How can a binder grip a surface where oily side chains lie among acidic ones? That is the problem at this site on a phage tail protein from Bradyrhizobium. Tryptophan, tyrosine, isoleucine and leucine offer surfaces to cover, but the aspartates, glutamates and histidines around them need water or a suitable polar partner.

The target sequence is: MPVGEYVSPDGRLKFLVTCPDGDWTVGFDGFPWHTHGSILAELSGQDEISAVERFLADLIGNVSVIALTRISGELTSVWVTDDPQGALRDCRKYGQDDETVEFRLWNGTRVDI

The starting binder is a nanobody of 123 residues: EVQLVESGGGLVKPGGSLRLSCAASGFTISRYILAWFRQAPGKEREFVSAIYGDGSTFYADSVKGRFTISRDNAKNSLYLQMNSLRAEDTAVYYCAAGPPGAPYYSEREYEVWGQGTLVTVSS

Structure prediction before any mutation:
Amino acid sequence: MPVGEYVSPDGRLKFLVTCPDGDWTVGFDGFPWHTHGSILAELSGQDEISAVERFLADLIGNVSVIALTRISGELTSVWVTDDPQGALRDCRKYGQDDETVEFRLWNGTRVDI
Amino acid sequence: EVQLVESGGGLVKPGGSLRLSCAASGFTISRYILAWFRQAPGKEREFVSAIYGDGSTFYADSVKGRFTISRDNAKNSLYLQMNSLRAEDTAVYYCAAGPPGAPYYSEREYEVWGQGTLVTVSS
């Protein structure tokens, strides 16, 4: 499993895969969202390395849906969601008045909910 | 293994109080957002309260001022103090842990969930 930086084809997102002190950690550069290989493994039933590899492959392969949260038009969070319809509903129900969420694939394709 | 286990639910009269506990094992809660959600019979699961690693807290409007979320990193545990309970607070309460940075109210962004503890508010 390569530790590394992965830049989206449109150059707008950078995904980081790190393993400090044996703790596989993945997330988008410049944003606070991240998750851990141990949690990915529990969710998938795989070992940690395989779970991180699958997560990365799904992301880069344009299977995973990326959510982008803006507050007053400023991008504040980028994360991977398994339920974009639920994320949109929750943003509308609980979000701030100036908070929006949009969805895309790794390659930049807009995902309409 | 990564696990959250709730306790402290039960039957209480309106106006009463309960304290829910949530013990984490297999991971260290200090890096995570922790939250309580609840699901009343026949309803969708809804956000109740969240607490960040830095201690910042958020509450649904329906519980604000009555419920207090807290965490104890040394005991690897999350708590919900529920005061002035009402019939509409009757639900199964779930604790959850998720990555920082996702919207705290979005249940799909929480990766570890407990099995739930029932709170019944009834005369």
């Amino acid at each position: 499993m390569p530790v590394g930086e992965y830049v989206s084809p449109d150059g707008r997102l950078k995904f980081l895969v790190t393993c400090p002190d044996g703790d596989w950690t993945v997330g988008f550069d410049g944003f606070p969202w991240h998750t851990h290989g141990s949690i990915l493994a529990e969710l998938s039933g795989q070992d940690e390395i395989s779970a991180v590899e699958r997560f990365l492959a799904d992301l880069i392969g344009n299977v995973s849906v990326i959510a982008l949260t803006r507050i007053s038009g400023e991008l504040t969070s980028v994360w991977v969601t398994d339920d974009p319809q639920g994320a949109l509903r929750d943003c509308r129900k609980y979000g701030q008045d100036d908070e929006t969420v949009e969805f895309r694939l790794w390659n930049g394709t807009r995902v309409d909910i | 293994e990564v696990q959250l286990v709730e306790s402290g639910g039960g039957l209480v009269k309106p106006g009463g109080s309960l304290r829910l506990s949530c013990a984490a094992s297999g991971f260290t809660i200090s890096r995570y957002i922790l939250a309580w959600f609840r699901q009343a019979p026949g309803k969708e699961r809804e956000f109740v309260s969240a607490i960040y690693g830095d201690g910042s807290t958020f509450y649904a409007d329906s519980v604000k001022g009555r419920f207090t979320i807290s965490r104890d990193n040394a005991k690897n545990s999350l708590y919900l103090q529920m005061n002035s309970l009402r019939a509409e607070d009757t639900a199964v309460y779930y604790c959850a842990a998720g990555p920082p940075g996702a919207p705290y109210y979005s249940e799909r962004e929480y990766e570890v969930w407990g099995q739930g503890t029932l709170v019944t508010v009834s005369s």

Residues are numbered sequentially along each chain, not by an antibody scheme, and CDR1, CDR2 and CDR3 are the nanobody's binding loops. Every structure and outcome here is computed, and none has been confirmed by experiment.

Step 1. Does P99N+G101N+E109L+E111H leave the starting design's binding unchanged?

Prediction: No, binding goes down. In the starting CDR3, Pro99 grazes the target, Gly101 makes a backbone hydrogen bond to target Ser77, Glu109 hydrogen-bonds to target Trp79 and Thr81, and Glu111 rests against target Leu43. The variant cannot be placed reliably. Leucine cannot reproduce Glu109's side-chain bonds, which may matter, but any of the mutations could be responsible.

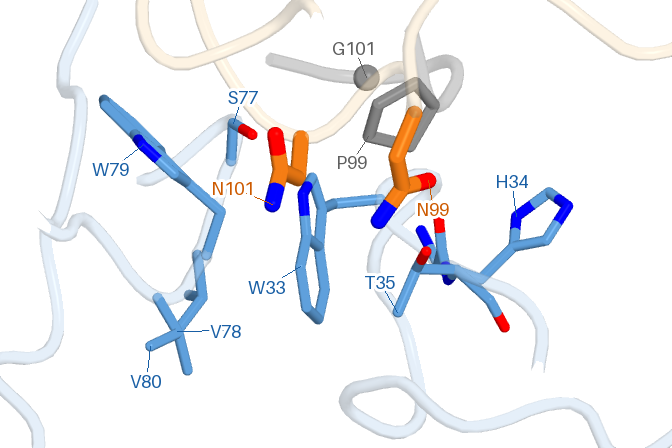
P99N and G101N are laid onto the earlier pose near target Trp33, His34 and Ser77, with old side chains gray, new ones orange and target residues blue. Each close-up shows one of several predicted models, with close polar atoms joined by dashes; only those that persist from model to model count as bonds in the text.

Step 2. Can the S106D variant out-bind the starting design?

Prediction: No, it falls far short. Ser106 in CDR3 lies against target Asp90. The variant has no dependable pose, but a likely difficulty is that aspartate brings one negative charge up against another.

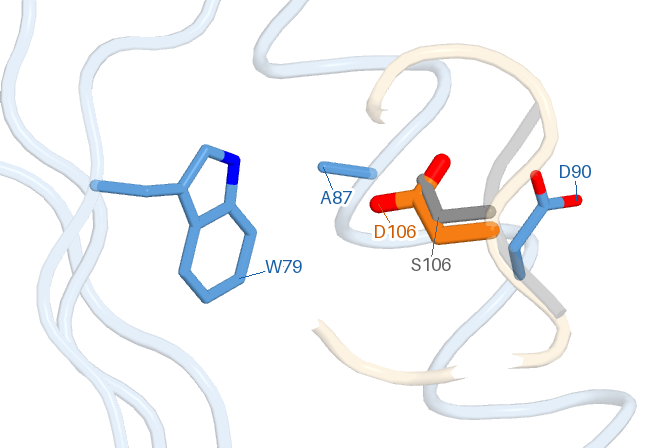
S106D is shown with target Trp79, Ala87 and Asp90.

Step 3. Is the Y105E variant a stronger binder?

Prediction: No, it is a much weaker one. Tyr105 in CDR3 nestles among target Asp90, Cys91, Tyr94 and Gly95 and hydrogen-bonds to target Glu99. With glutamate, no convincing complex emerges, probably because a broad ring gives way to a negative charge between acidic neighbours.

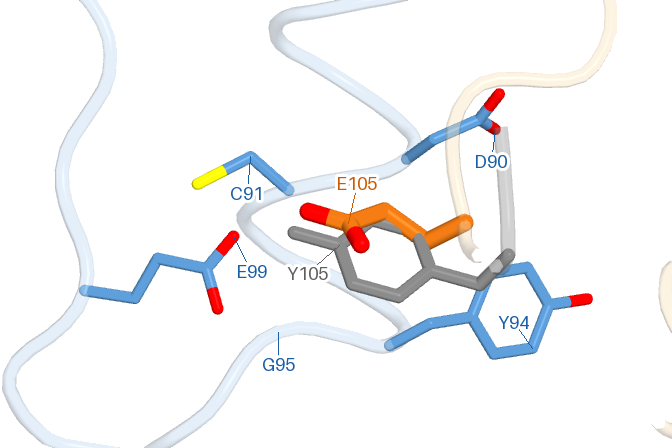
Y105E appears among target Asp90, Cys91, Tyr94 and Glu99.

Step 4. How should the R31D variant rank against the starting design in binding the target?

Prediction: Far above it, so R31D is carried forward. Arg31 in CDR1 forms a salt bridge with target Asp23 and leans on target His36. Asp31 instead hydrogen-bonds to target His34 and His36, suggesting that a short acceptor suits these histidines well enough to outweigh the lost bridge. In the binder's framework, Val2 gains contact with target Ile39, while Phe47 lets go of target Tyr94.

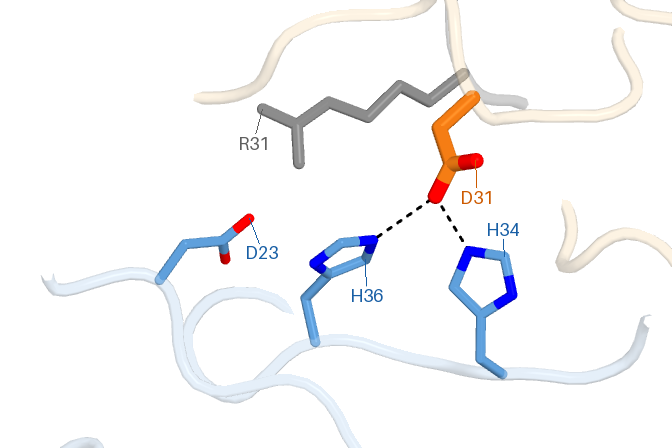
R31D is shown beside target Asp23, His34 and His36.

Step 5. What is the effect of Y105K+R108K+E109N+E111Q on binding, in brief?

Prediction: Strongly negative. In the best design so far, CDR3's Arg108 forms salt bridges with target Asp83 and Asp90, and its Glu111 hydrogen-bonds to target Thr35. Lysine keeps the charge at 108, but the binder loses both Tyr105's ring and Glu109's carboxylate. Those are plausible costs, though the variant's placement is too uncertain to tell.

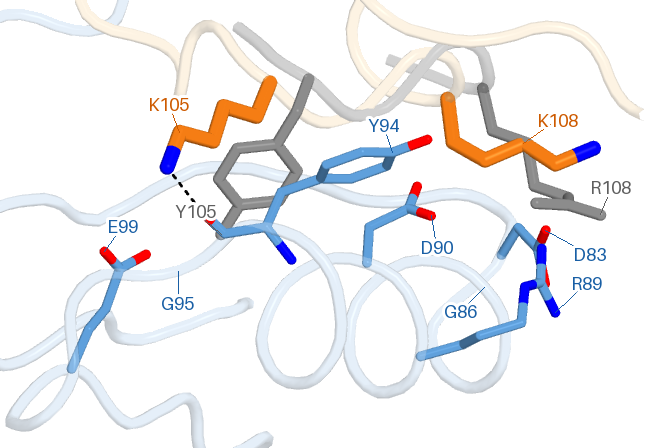
Y105K and R108K appear with target Asp83, Arg89, Asp90 and Tyr94.

Step 6. How would you characterise the impact of Y32K+G101L+P103E+E109Y on the bound state?

Prediction: It is greatly destabilised. Tyr32 in CDR1 covers target His36 and Ile39, while Pro103 and Glu109 in CDR3 lie against target Trp79. The variant finds no settled position. Charges at 32 and 103 may spoil this packing, and bulk at 101 and 109 may crowd the loop.

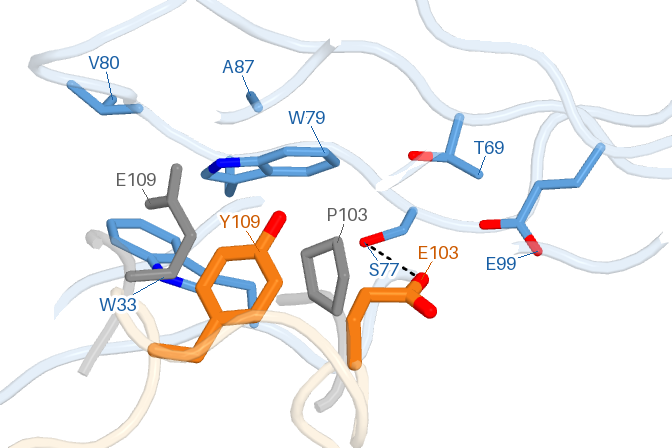
E109Y and P103E are shown near target Trp33, Ser77 and Trp79.

Step 7. Does V112P leave binding unchanged?

Prediction: No, binding drops sharply. Val112 in CDR3 only brushes target Ile39, and the variant yields no trustworthy pose, so contacts do not explain the loss. Proline restricts the backbone and removes its amide hydrogen, which could distort the base of the loop.

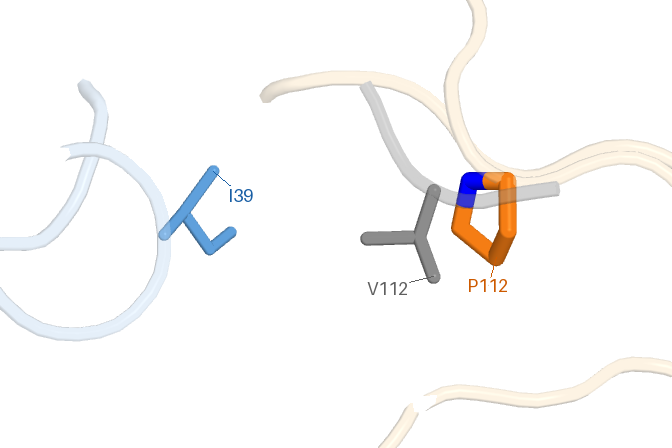
V112P is shown beside target Ile39.

Step 8. Can the G55D+G101S+E109A+E111D variant out-bind the best design so far?

Prediction: No, it falls short. Position 55 in CDR2 makes no lasting contact either way. In CDR3, Ser101 touches target Pro32 but lacks the bond to target Ser77, and Ala109 gives up target Trp79 and Thr81. Binder Asp111 still meets target Ile39 and Leu43, without bonding to Thr35, and binder Tyr32 leaves target His36. The missing hydrogen bonds may together account for the decline.

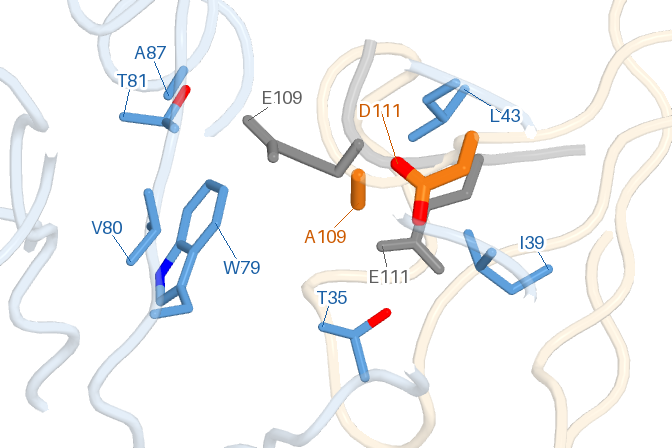
E111D and E109A appear with target Thr35, Ile39, Leu43, Trp79 and Thr81.

Step 9. Is the F27W+D31Y+P99L+A102F variant a stronger binder?

Prediction: No, it is far weaker. Beforehand, the binder's Phe27 skims target Ile39, its Pro99 meets target Trp33, and its Ala102 meets target Trp79. Every replacement is larger, and D31Y removes the carboxylate facing the target histidines. Crowding and lost bonds are reasonable guesses, with no reliable pose to check them against.

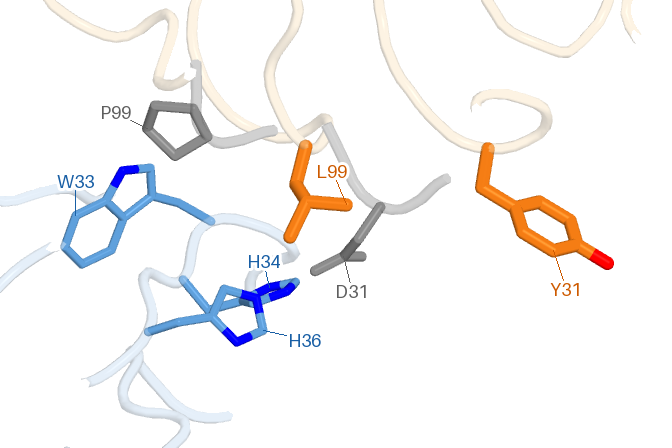
P99L and D31Y are shown with target Trp33, His34 and His36.

Step 10. Where should P100Q+Y105N+R108Y+E109I rank in binding against the best design so far?

Prediction: Far below it. These CDR3 mutations replace the proline against target His34, the ring against target Tyr94, the arginine between target Asp83 and Asp90, and the glutamate bonded to target Thr81. How the variant would sit is unclear. Step 3 makes the loss of binder Tyr105 a suspect, but it is not isolated here.

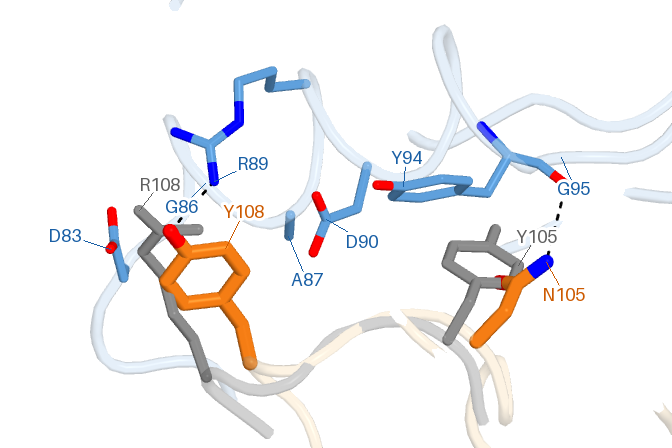
R108Y and Y105N appear near target Asp83, Asp90 and Tyr94.

Step 11. In brief, what is the effect of S106D on binding now that the binder carries Asp31?

Prediction: Strongly negative. Here binder Ser106 both touches and hydrogen-bonds to target Asp90, and aspartate again leaves no credible pose. The same result in two backgrounds supports a local cause, most likely charge repulsion.

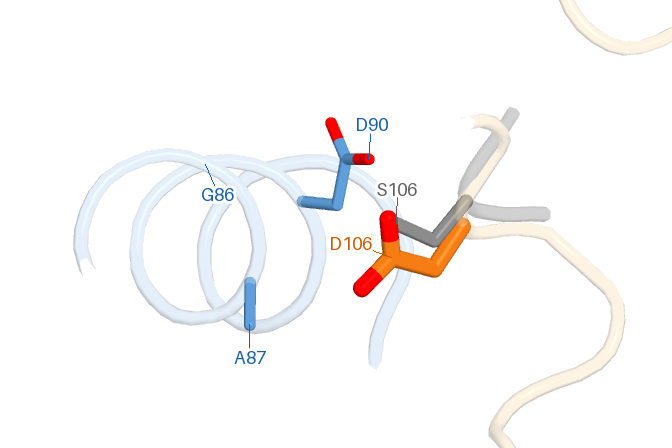
S106D is shown with target Gly86, Ala87 and Asp90.

Step 12. What does D31A+P100R+E107H+R108D do to the bound state?

Prediction: It destabilises it greatly. The pose shifts, and binder Ala31 loses hold of the target histidines. In CDR3, Arg100 bonds to target His34 and Thr35, His107 meets target Asp83, and Asp108 bonds to target Trp79 and Thr81 but sits near the like-charged Asp82. The framework gains contacts with target Lys93 and Tyr94 while losing those with Ile39 and Glu42. The new contacts apparently fail to repay the losses.

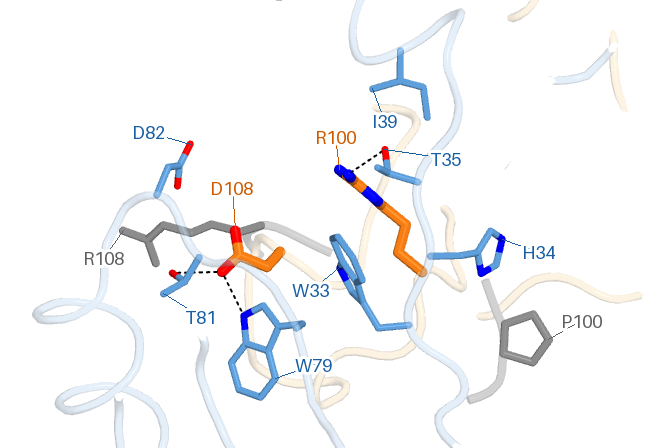
R108D and P100R appear near target His34, Thr35, Trp79 and Asp82, with the old binder laid onto the new pose.

Step 13. Does G53N+G101S+E109I+E111D leave binding unchanged?

Prediction: No, binding goes down. Position 53 in CDR2 has no consistent partner before or after, and binder Ser101 keeps the backbone bond to target Ser77. The binder's Ile109 and Asp111 preserve packing but lose the hydrogen bonds to target Thr81 and Thr35, respectively. Those losses may be the cost, even though binder Phe47 regains target Tyr94.

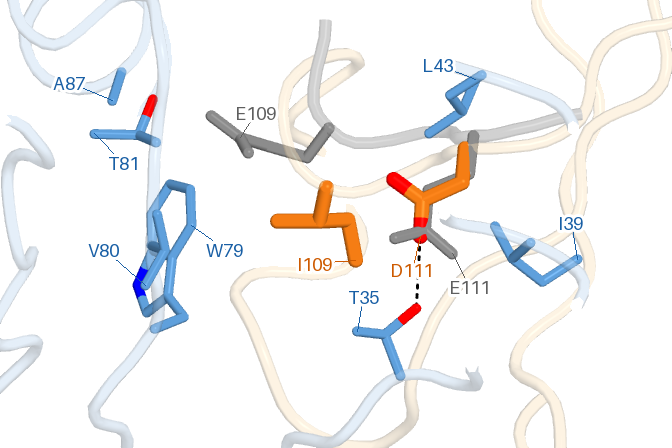
E111D and E109I are shown with target Thr35, Ile39, Leu43, Trp79 and Thr81.

Step 14. Can the P100A+E107Q+R108G+E111L variant out-bind the best design so far?

Prediction: Yes, by a wide margin, and all four CDR3 mutations are carried forward. Ala100 has the amide hydrogen that proline lacks, and its backbone hydrogen-bonds to that of target His34. Binder Gln107 gains a backbone bond to target Asp90, where glutamate hardly made contact. Binder Gly108 gives up arginine's salt bridges but also removes a positive charge near target Arg89. Binder Leu111 loses the bond to target Thr35 and offers target Ile39 and Leu43 a nonpolar partner.

Elsewhere, the binder's Phe47 returns to target Tyr94, its Gly101 loses the bond to target Ser77, and its Ser106 no longer presses on target Asp90. Each mutation has a plausible benefit, but none can be credited alone.

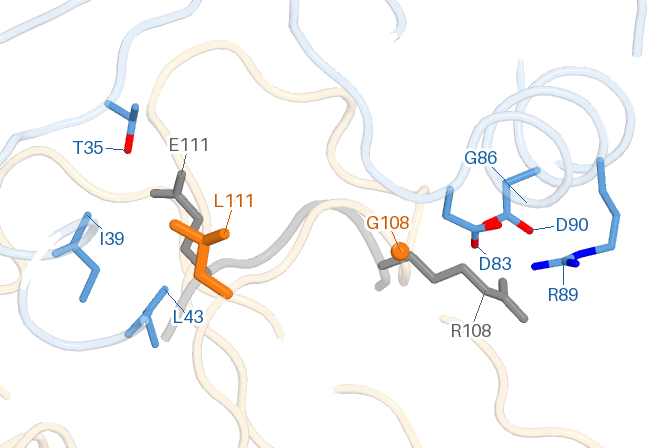
E111L and R108G appear with target Ile39, Leu43, Asp83, Arg89 and Asp90.

Step 15. Is the E109V variant a stronger binder than the best design so far?

Prediction: No, it is weaker. Glu109 in CDR3 hydrogen-bonds to target Trp79 and Thr81, whereas valine only rests against Trp79. Contacts gained elsewhere, including binder Gly101's bond to target Ser77, do not compensate. This single mutation suggests that the glutamate's polar bonds matter beyond packing alone.

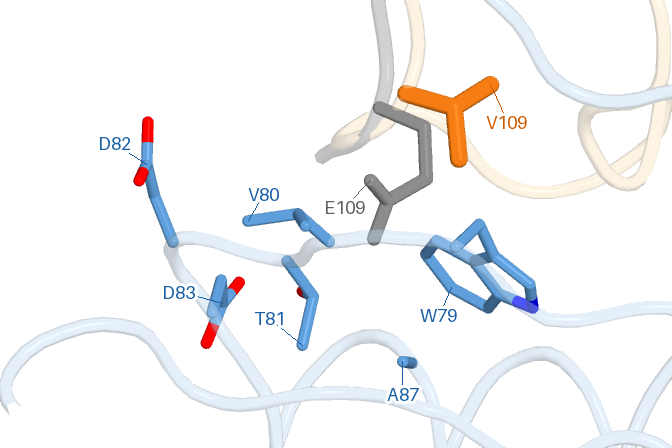
E109V is shown beside target Trp79, Val80 and Thr81.

Step 16. How should the E109Y variant rank in binding against the best design so far?

Prediction: Far below it. Binder Tyr109 lies against target Trp33 and Trp79 and bonds to Ser77, but forfeits glutamate's bonds to target Trp79 and Thr81. Although binder Glu44 gains a salt bridge to target Arg89, the binder's Val2, Asp31 and Tyr32 all lose packing. The large ring may be unsettling the fit farther along the interface.

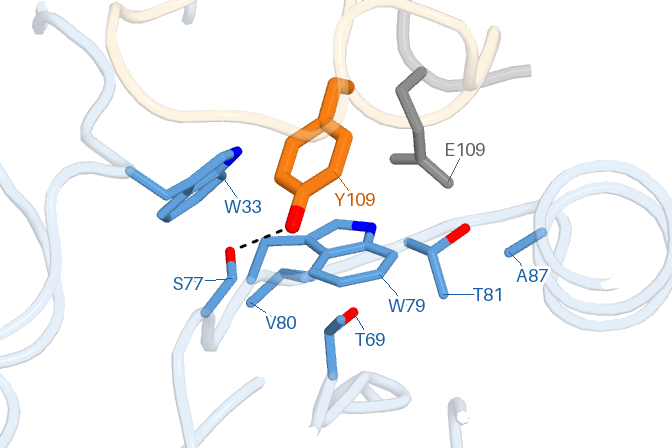
E109Y appears with target Trp33, Ser77, Trp79 and Thr81.

The best design overall comes from step 14. It carries R31D+P100A+E107Q+R108G+E111L, has a confidently modelled interface, and is predicted to bind far better than the start.

Its sequence is: EVQLVESGGGLVKPGGSLRLSCAASGFTISDYILAWFRQAPGKEREFVSAIYGDGSTFYADSVKGRFTISRDNAKNSLYLQMNSLRAEDTAVYYCAAGPAGAPYYSQGEYLVWGQGTLVTVSS

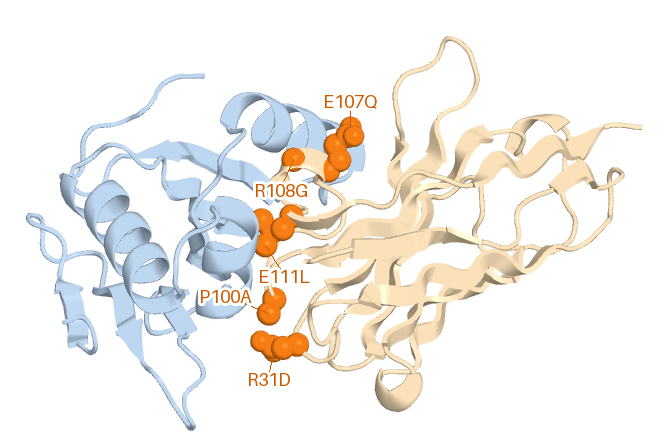
The whole final complex shows the target in pale blue and the binder in pale orange, with side chains that differ from the start as orange spheres.

What, then, does this target want from a binder? On the evidence of single mutations, the predictions favor aspartate at binder position 31, facing target His34 and His36; tyrosine at 105, against target Tyr94 and bonded to Glu99; a small neutral serine at 106; and glutamate at 109, bonded to target Trp79 and Thr81.

As a group, they also favor alanine at 100 with its free backbone amide, neutral glutamine at 107, glycine at 108, and leucine at 111 against target Ile39 and Leu43. The binder's Val2, Tyr32, Phe47, Pro99 and Pro103 supply further nonpolar packing, though none is tested alone.

The predictions disfavor acids at 105 or 106 near target Asp90, valine or tyrosine at 109, and proline at 112. Salt bridges need not be preserved for their own sake: both predicted improvements give them up, in designs that gain hydrogen bonds to the target loop bearing His34.